# Reshaping a minibinder against a Bacillaceae phosphoesterase

A phenylalanine, flanked by a serine and an aspartate in a surface loop, marked the site chosen on a phosphoesterase from Bacillaceae. Facing it was a helical minibinder of 67 residues.

Target sequence: MARALIISDTHGLTEEVAKAASLFSFDRAFHCGDFCVDENRFPFNKMTLVKGNNDVHAAVPLDQELEWQGIRFFVTHGHTYQVHYSMLQLKYRAQEASAQVVLFGHTHHPVCFEEEGIIYVNPGSFKEPRGFSKPTFILLDIEGDEGDKQLQFTYYDHRYQQVPELSRTFRLRA

Starting binder: SKEAEAEALLKKAQGGGAVEVFREYIYYHMKVQGDPAPLYAAHIVLEKHDPELAELFDKVWDEVAAE

Predicted structure:
């Protein structure tokens, strides 16, 4: 069993992000961009980061392709794929990367869905929600064997309460 | 509690040998328990009381993580 913190669009909140990270057990943290502070500032220096449209001077990549727990992740802010207007460019890029899970931000809109074998996840904004009434983040729980994994995306709000109406579970089979 | 552990860590580090104190604490939580949440809580407490120790804790954390 492995667990990831997934957070995005924190827009300068720093102590609040560290607090959230201190309250949950997890193995890895992903930030989908627009942290809007120095990338070497705690807690961001302990996370997998990508550059958002408001992270102009950050020395971090725009996108990351990585494998973790036998799962291929594609992490992006999404602004370079115009996700405000359409998911089409991001979907093509995810297919090109052979991604199984796409983590993105930018829209501040929490979404979690599967299309053509690829799971697309936006944790929403930790600070400025859109499309949902509260700031949110995710804990991802990964269970199972190499060829048959269950991925549970549990949304939490700014008071650290679960948001079951946003939360989703998926199966990945090799 | 994680706060109580962090306060004890702060006192122990202030008593000398901070690098060794931090390395033992970080290694235990990261490599033995596999849970960094106590490390985040420790950094919060250290930053509040002694930012230079927080910076040292942060560097030792990166070193252990690289192993």
């Amino acid at each position: 069993m492995a667990r990831a913190l997934i957070i995005s669009d924190t827009h300068g909140l720093t102590e609040e992000v560290a607090k959230a990270a201190s309250l949950f057990s997890f193995d890895r943290a992903f930030h989908c961009g627009d942290f809007c502070v120095d990338e070497n500032r705690f807690p961001f220096n302990k996370m997998t980061l990508v550059k958002g449209n408001n992270d102009v001077h950050a020395a971090v990549p725009l996108d990351q392709e990585l494998e973790w727990q036998g799962i291929r992740f594609f992490v992006t802010h999404g602004h370079t794929y115009q996700v405000h207007y359409s998911m089409l460019q991001l979907k093509y890029r995810a297919q090109e990367a052979s991604a199984q899970v796409v983590l993105f931000g930018h829209t501040h809109h929490p979404v979690c869905f599967e299309e053509e074998g690829i799971i697309y996840v936006n944790p929403g904004s930790f600070k400025e929600p859109r499309g949902f009434s509260k700031p949110t983040f995710i804990l991802l729980d990964i269970e199972g064997d190499e060829g048959d994994k269950q991925l549970q995306f549990t949304y939490y709000d700014h008071r650290y309460q679960q948001v079951p109406e946003l939360s989703r579970t998926f199966r990945l089979r090799a | 509690s994680k706060e109580a552990e962090a306060e004890a860590l702060l006192k122990k580090a202030q008593g000398g040998g901070a690098v060794e104190v931090f390395r033992e604490y970080i290694y235990y939580h990261m490599k033995v328990q596999g849970d960094p949440a106590p490390l985040y809580a420790a950094h919060i407490v250290l930053e509040k009381h002694d930012p230079e120790l927080a910076e040292l804790f942060d560097k030792v954390w990166d070193e252990v993580a690289a192993e």

All structures and binding effects here were computed rather than measured, and may be mistaken.

At the outset, the binder's third helix lay against target A18, A21, S22, F26 and F42, with binder Y40 at the centre. Just before that helix, binder D35 hydrogen-bonded to target S25. The fourth helix met target N45 and K46, and the first reached target K19. Each round altered the running best, initially this design, and was compared with it.

## Round 1: A to E at position 41

With A changed to E at position 41, recognition of the target was predicted to continue essentially unaltered. The alanine had only grazed target S22, whereas the glutamate hydrogen-bonded to it and formed a salt bridge with target K19. Such polar bonds may only repay the cost of displacing water. The change was set aside.

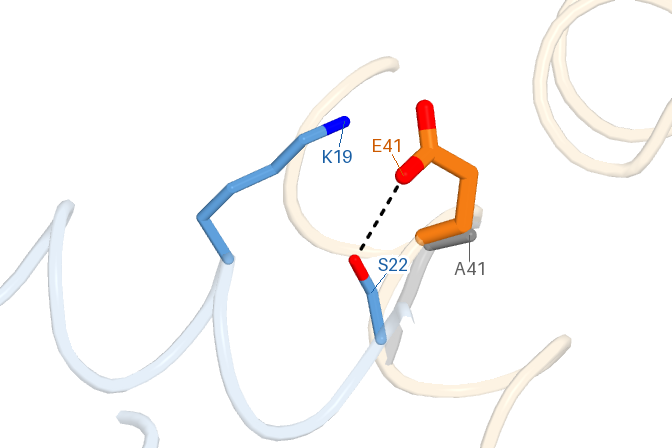
A to E at binder position 41, with the old side chain in gray, the new one in orange, and target K19 and S22 in blue. Dashes in these pictures mark polar contacts in a single prediction; the text follows the consensus of the predictions, so the two can differ.

## Round 2: D to H at position 35, W to F at position 61

Changing D to H at position 35 and W to F at position 61 likely made a looser binder than the running best. D35 had hydrogen-bonded to target S25, and W61 had rested against target F42 and K46. The variant could not be placed reliably on the target. Losing the carboxylate or shrinking the aromatic ring could have been responsible, and neither change was kept.

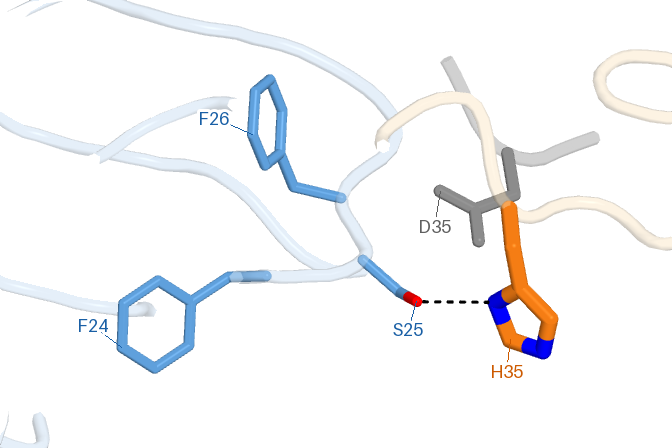
D to H at binder position 35, with target F24, S25 and F26.

## Round 3: K to L at position 2, A to L at position 37

Introduced into the running best, K to L at position 2 and A to L at position 37 produced a large predicted loss in binding. K2 had only brushed target S22 and L23, while A37 sat against S22. No dependable bound structure emerged. Crowding by leucine at 37 was a plausible but unproven cause, and the pair was dropped.

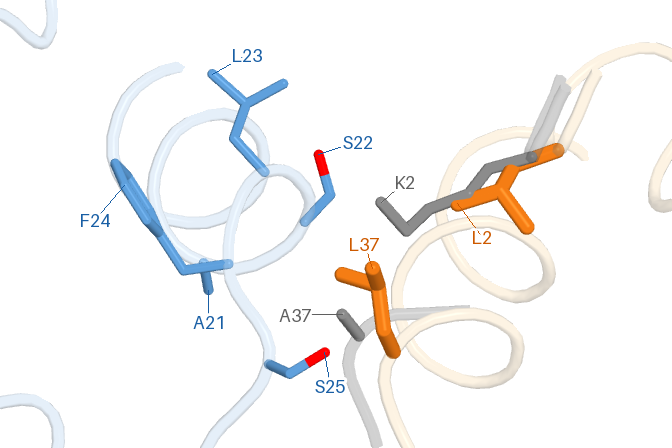
A to L at binder position 37 and K to L at position 2, with target A21 through S25.

## Round 4: Y to E at position 27, D to S at position 62

In the variant with Y to E at position 27 and D to S at position 62, modelled recognition improved over the running best. Binder position 27, in the second helix, made no lasting contact with either side chain. At 62, a salt bridge to target K46 became a hydrogen bond, while binder D58 still paired with that lysine. These contacts did not explain the gain. Both changes were carried forward.

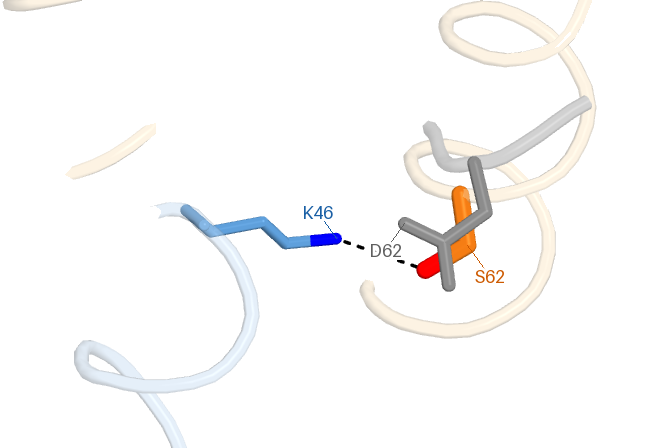
D to S at binder position 62, with target K46.

## Round 5: V to E at position 32, P to L at position 36

Once V became E at position 32 and P became L at position 36, predicted recognition improved greatly. Binder position 32 stayed clear of the target. P36 had leaned on target F26, whereas L36 touched both F26 and D27 and formed a backbone-to-backbone hydrogen bond with F26. Binder D35 also gained a bond to the F26 backbone.

Proline lacks an amide hydrogen, so replacing it can free a donor at the start of a helix. That may have helped, along with leucine's nonpolar reach, although the two changes were not separated. Both joined the running best.

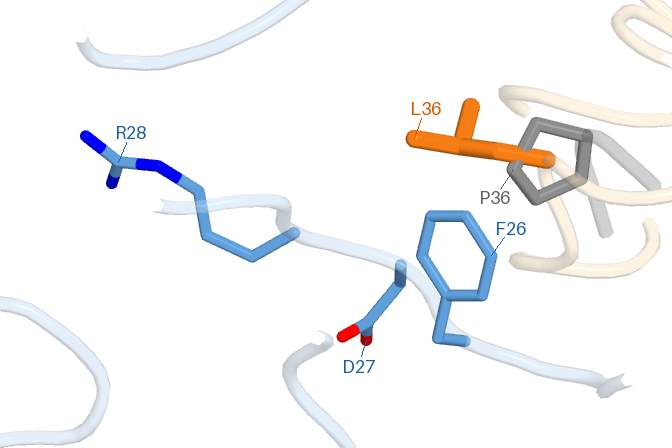
P to L at binder position 36, with target F26, D27 and R28.

## Round 6: A to E at position 65

Changing A to E at position 65 likely loosened binding relative to the running best. The alanine, late in the fourth helix, had made no sustained contact, and the glutamate merely skimmed target K46 without forming a salt bridge. The contacts offered no clear reason for the loss. Alanine stayed.

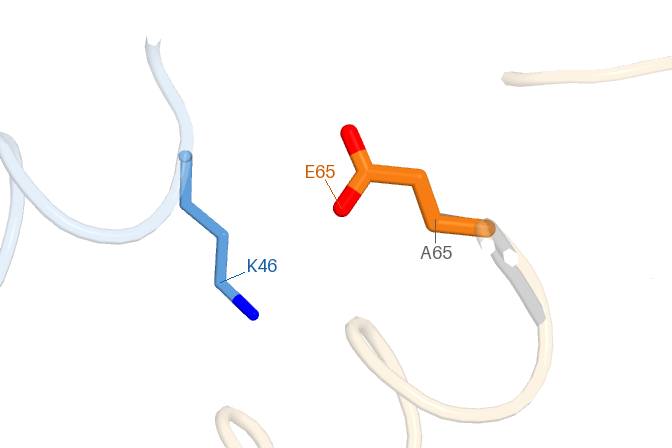
A to E at binder position 65, with target K46.

## Round 7: K to H at position 2, L to E at position 36

Together, K to H at position 2 and L to E at position 36 produced a large loss in computed binding. H2 retained a faint touch on target S22 but none on L23. E36 kept the leucine's contacts, including the backbone bond, yet placed a negative charge beside target D27 and the F26 ring. Repulsion and poor solvation could therefore have mattered. The pair was discarded.

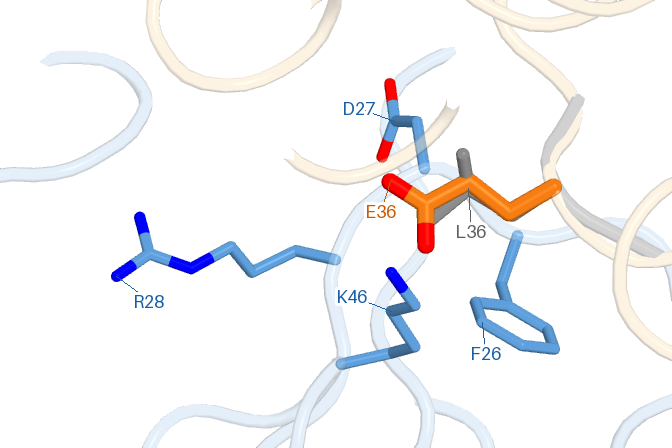
L to E at binder position 36, with target F26, D27, R28 and K46.

## Round 8: L to N at position 36, A to S at position 37

With L to N at position 36 and A to S at position 37, predicted recognition was far poorer than in the running best. N36 preserved the backbone bond but lost the packing against target F26 and D27. S37 stayed against target S22 and bonded to the F24 backbone, while binder K2 bonded to the S22 backbone. Extra hydrogen bonds apparently could not replace nonpolar contact, and neither change was retained.

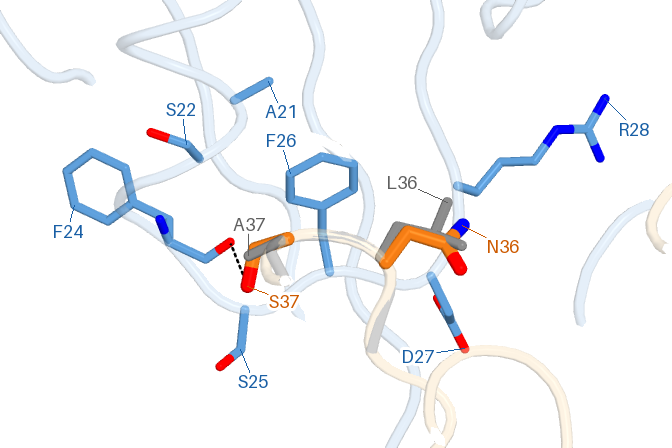
A to S at binder position 37 and L to N at position 36, with target A21, S22 and F24 through R28.

## Round 9: G to K at position 15

When G was changed to K at position 15, recognition was predicted to deteriorate. Neither residue made lasting contact with the target, so contacts could not account for this. Glycine tolerates backbone angles that other residues resist, and the binder's first helix may have needed that freedom. Glycine remained.

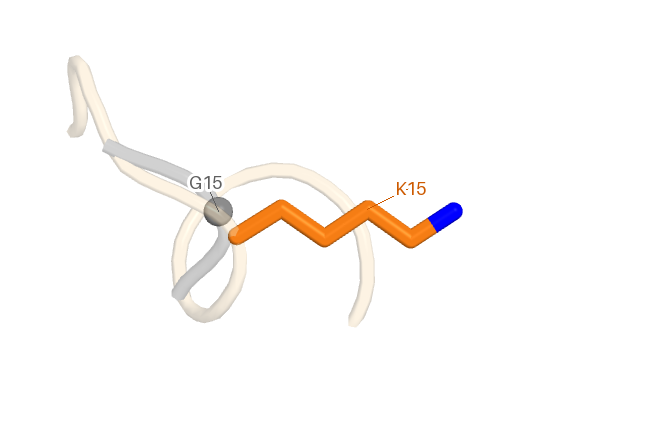
G to K at binder position 15, with no target residue near enough to be drawn.

## Round 10: L to V at position 36, A to I at position 37

Changing L to V at position 36 and A to I at position 37 likely made a much looser binder. The original pair had fitted against target S22, F26 and D27, but the variant had no trustworthy placement. Both replacements branch close to the backbone, which may have been awkward in so snug a space. They were rejected.

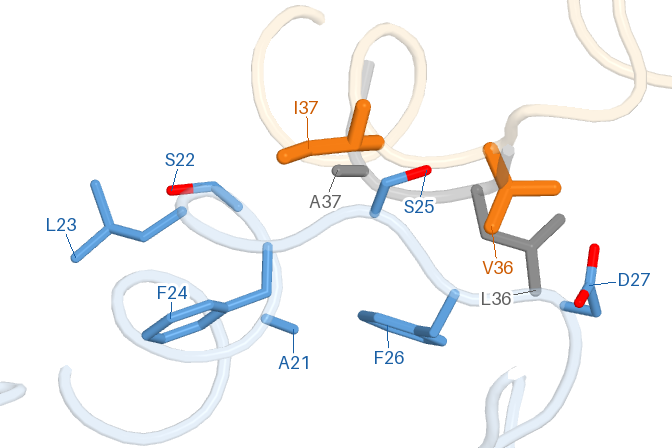
A to I at binder position 37 and L to V at position 36, with target A21 through D27.

## Round 11: Y to V at position 40

Introduced alone, Y to V at position 40 produced a predicted gain in binding. The tyrosine had touched target A21, S22, F26, F42 and P43. Valine gave up P43, kept the others and added A18, while binder A37 now reached target F26. The compact side chain probably let the third helix settle more closely. This became the running best.

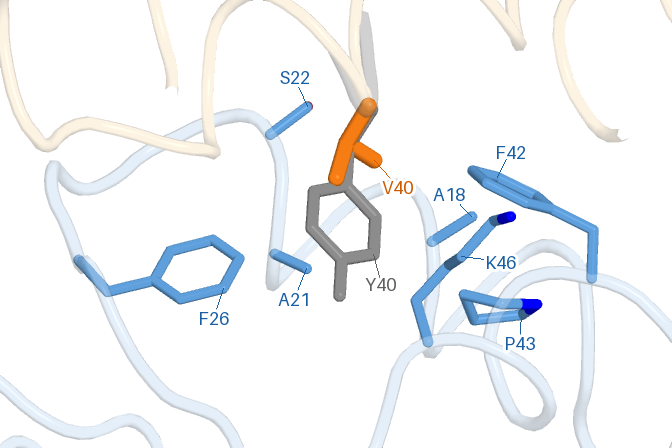
Y to V at binder position 40, with target A18, A21, S22, F26, F42, P43 and K46.

## Round 12: D to H at position 35, L to I at position 36

In the variant with D to H at position 35 and L to I at position 36, computed recognition was far poorer. D35 and L36 had held target S25, F26 and D27 through hydrogen bonds and packing. Their replacements yielded no reliable complex. Either could have disturbed the fit to this loop, and both were abandoned.

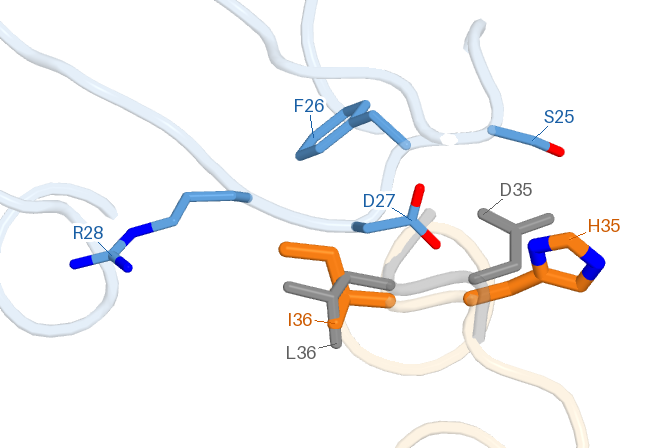
L to I at binder position 36 and D to H at position 35, with target S25 through R28.

## Round 13: A to Y at position 37, H to L at position 43

After A became Y at position 37 and H became L at position 43, predicted recognition deteriorated sharply. A37 had nestled against target S22 and F26, and H43 against target F42. The variant's binding position was too uncertain to read. Tyrosine may have overfilled the alanine's space, though the leucine could also have contributed. The running best stood.

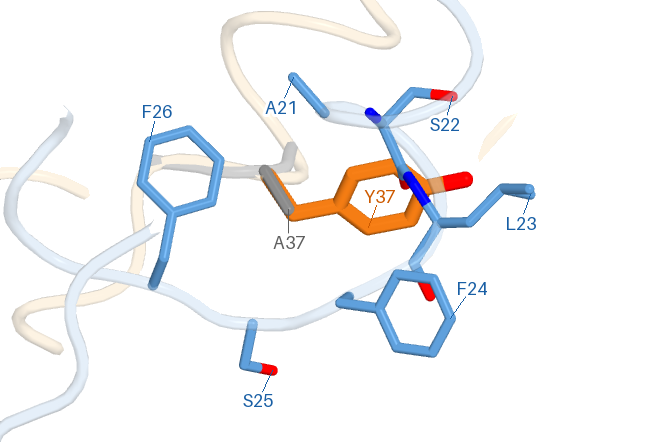
A to Y at binder position 37, laid onto the earlier design's pose, with target A21 through F26.

## Round 14: K to P at position 2, H to Y at position 43

Changing K to P at position 2 and H to Y at position 43 likely left the binder neither tighter nor looser. P2 lost the lysine's marginal touch on target S22 and L23, while Y43 lay against target F42 as histidine had. Either ring seemed acceptable there. The changes were not adopted.

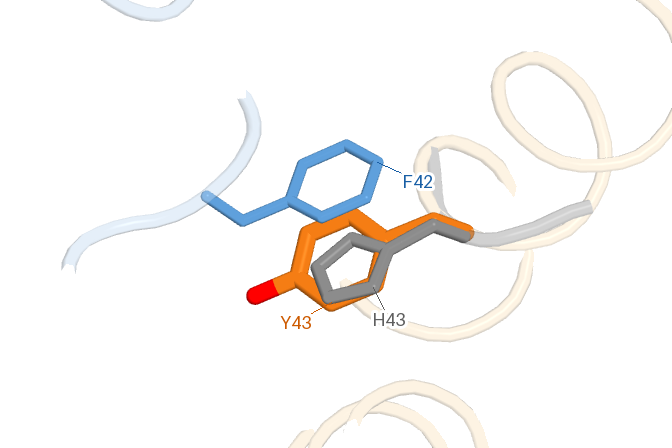
H to Y at binder position 43, with target F42.

## Round 15: A to G at position 37, D to E at position 58

Combining A to G at position 37 with D to E at position 58 produced a predicted loss in binding. G37 only skimmed the target, and binder V40 lost contact with target F26. E58 kept hydrogen bonds to target N45 and K46 and touched F42, but lacked the K46 salt bridge. New bonds from binder K2 to the backbone of target S22 and F24 apparently did not compensate. Neither change was kept.

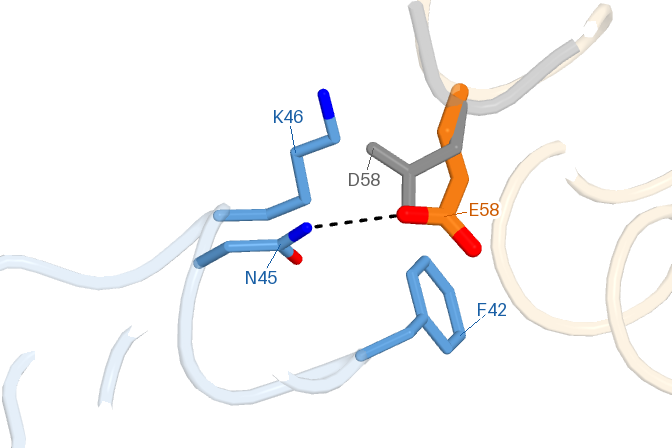
D to E at binder position 58, with target F42, N45 and K46.

## Round 16: V to I at position 40

With V changed to I at position 40, modelled recognition was far poorer than in the running best. Isoleucine still touched target A18, A21, S22 and F42, but both it and binder A37 lost F26. Size alone was no explanation, since the larger tyrosine had reached that ring. Isoleucine's particular shape may have nudged the helix away. Valine stayed.

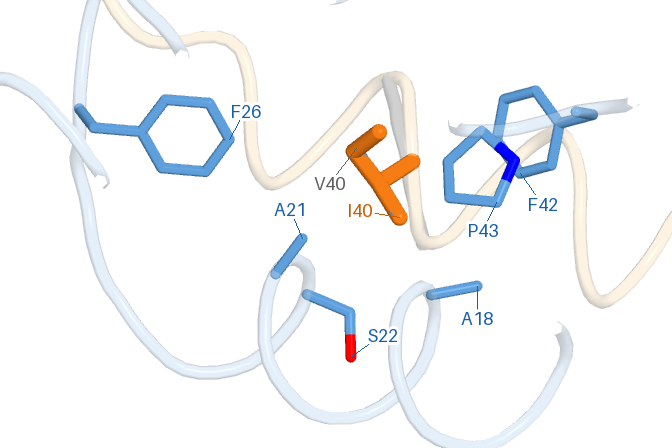
V to I at binder position 40, with target A18, A21, S22, F26, F42 and P43.

## The resulting design

The best design overall came from round 11 and carried Y to E at position 27, V to E at 32, P to L at 36, Y to V at 40 and D to S at 62. It was predicted to bind far better than the start, with a confidently modelled interface.

Final binder: SKEAEAEALLKKAQGGGAVEVFREYIEYHMKEQGDLAPLVAAHIVLEKHDPELAELFDKVWSEVAAE

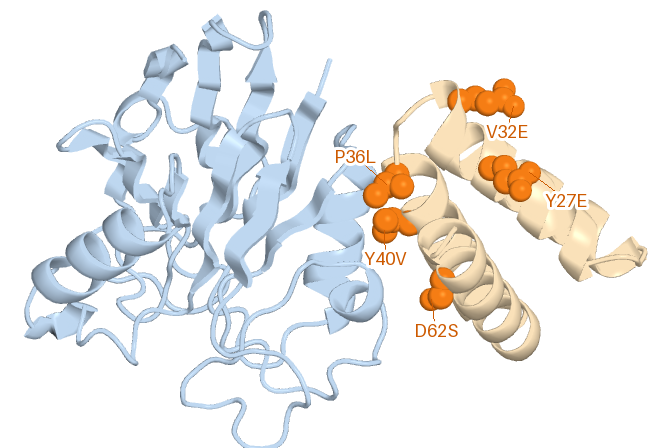
The final complex, with the target in pale blue, the binder in pale orange, and side chains differing from the start as orange spheres.

## What the target wanted

The predictions favored a close fit around target F26. Binder D35 supplied hydrogen bonds to the target loop, L36 a backbone bond and nonpolar packing, A37 a small methyl group, and V40 a compact nonpolar contact. Only the preference at 40 was isolated by single changes. Around this core, the favored design placed I44 against target A18, a ring at 43 and W61 against target F42, D58 at target N45 and K46, and S62 at K46.

The predictions argued against isoleucine at 40, lysine at 15 and glutamate at 65. They also disfavored paired changes that included histidine at 35, polar or β-branched residues at 36, or any tested replacement for alanine at 37. Added polar bonds were no guarantee of better predicted binding, especially when packing against target F26 was lost.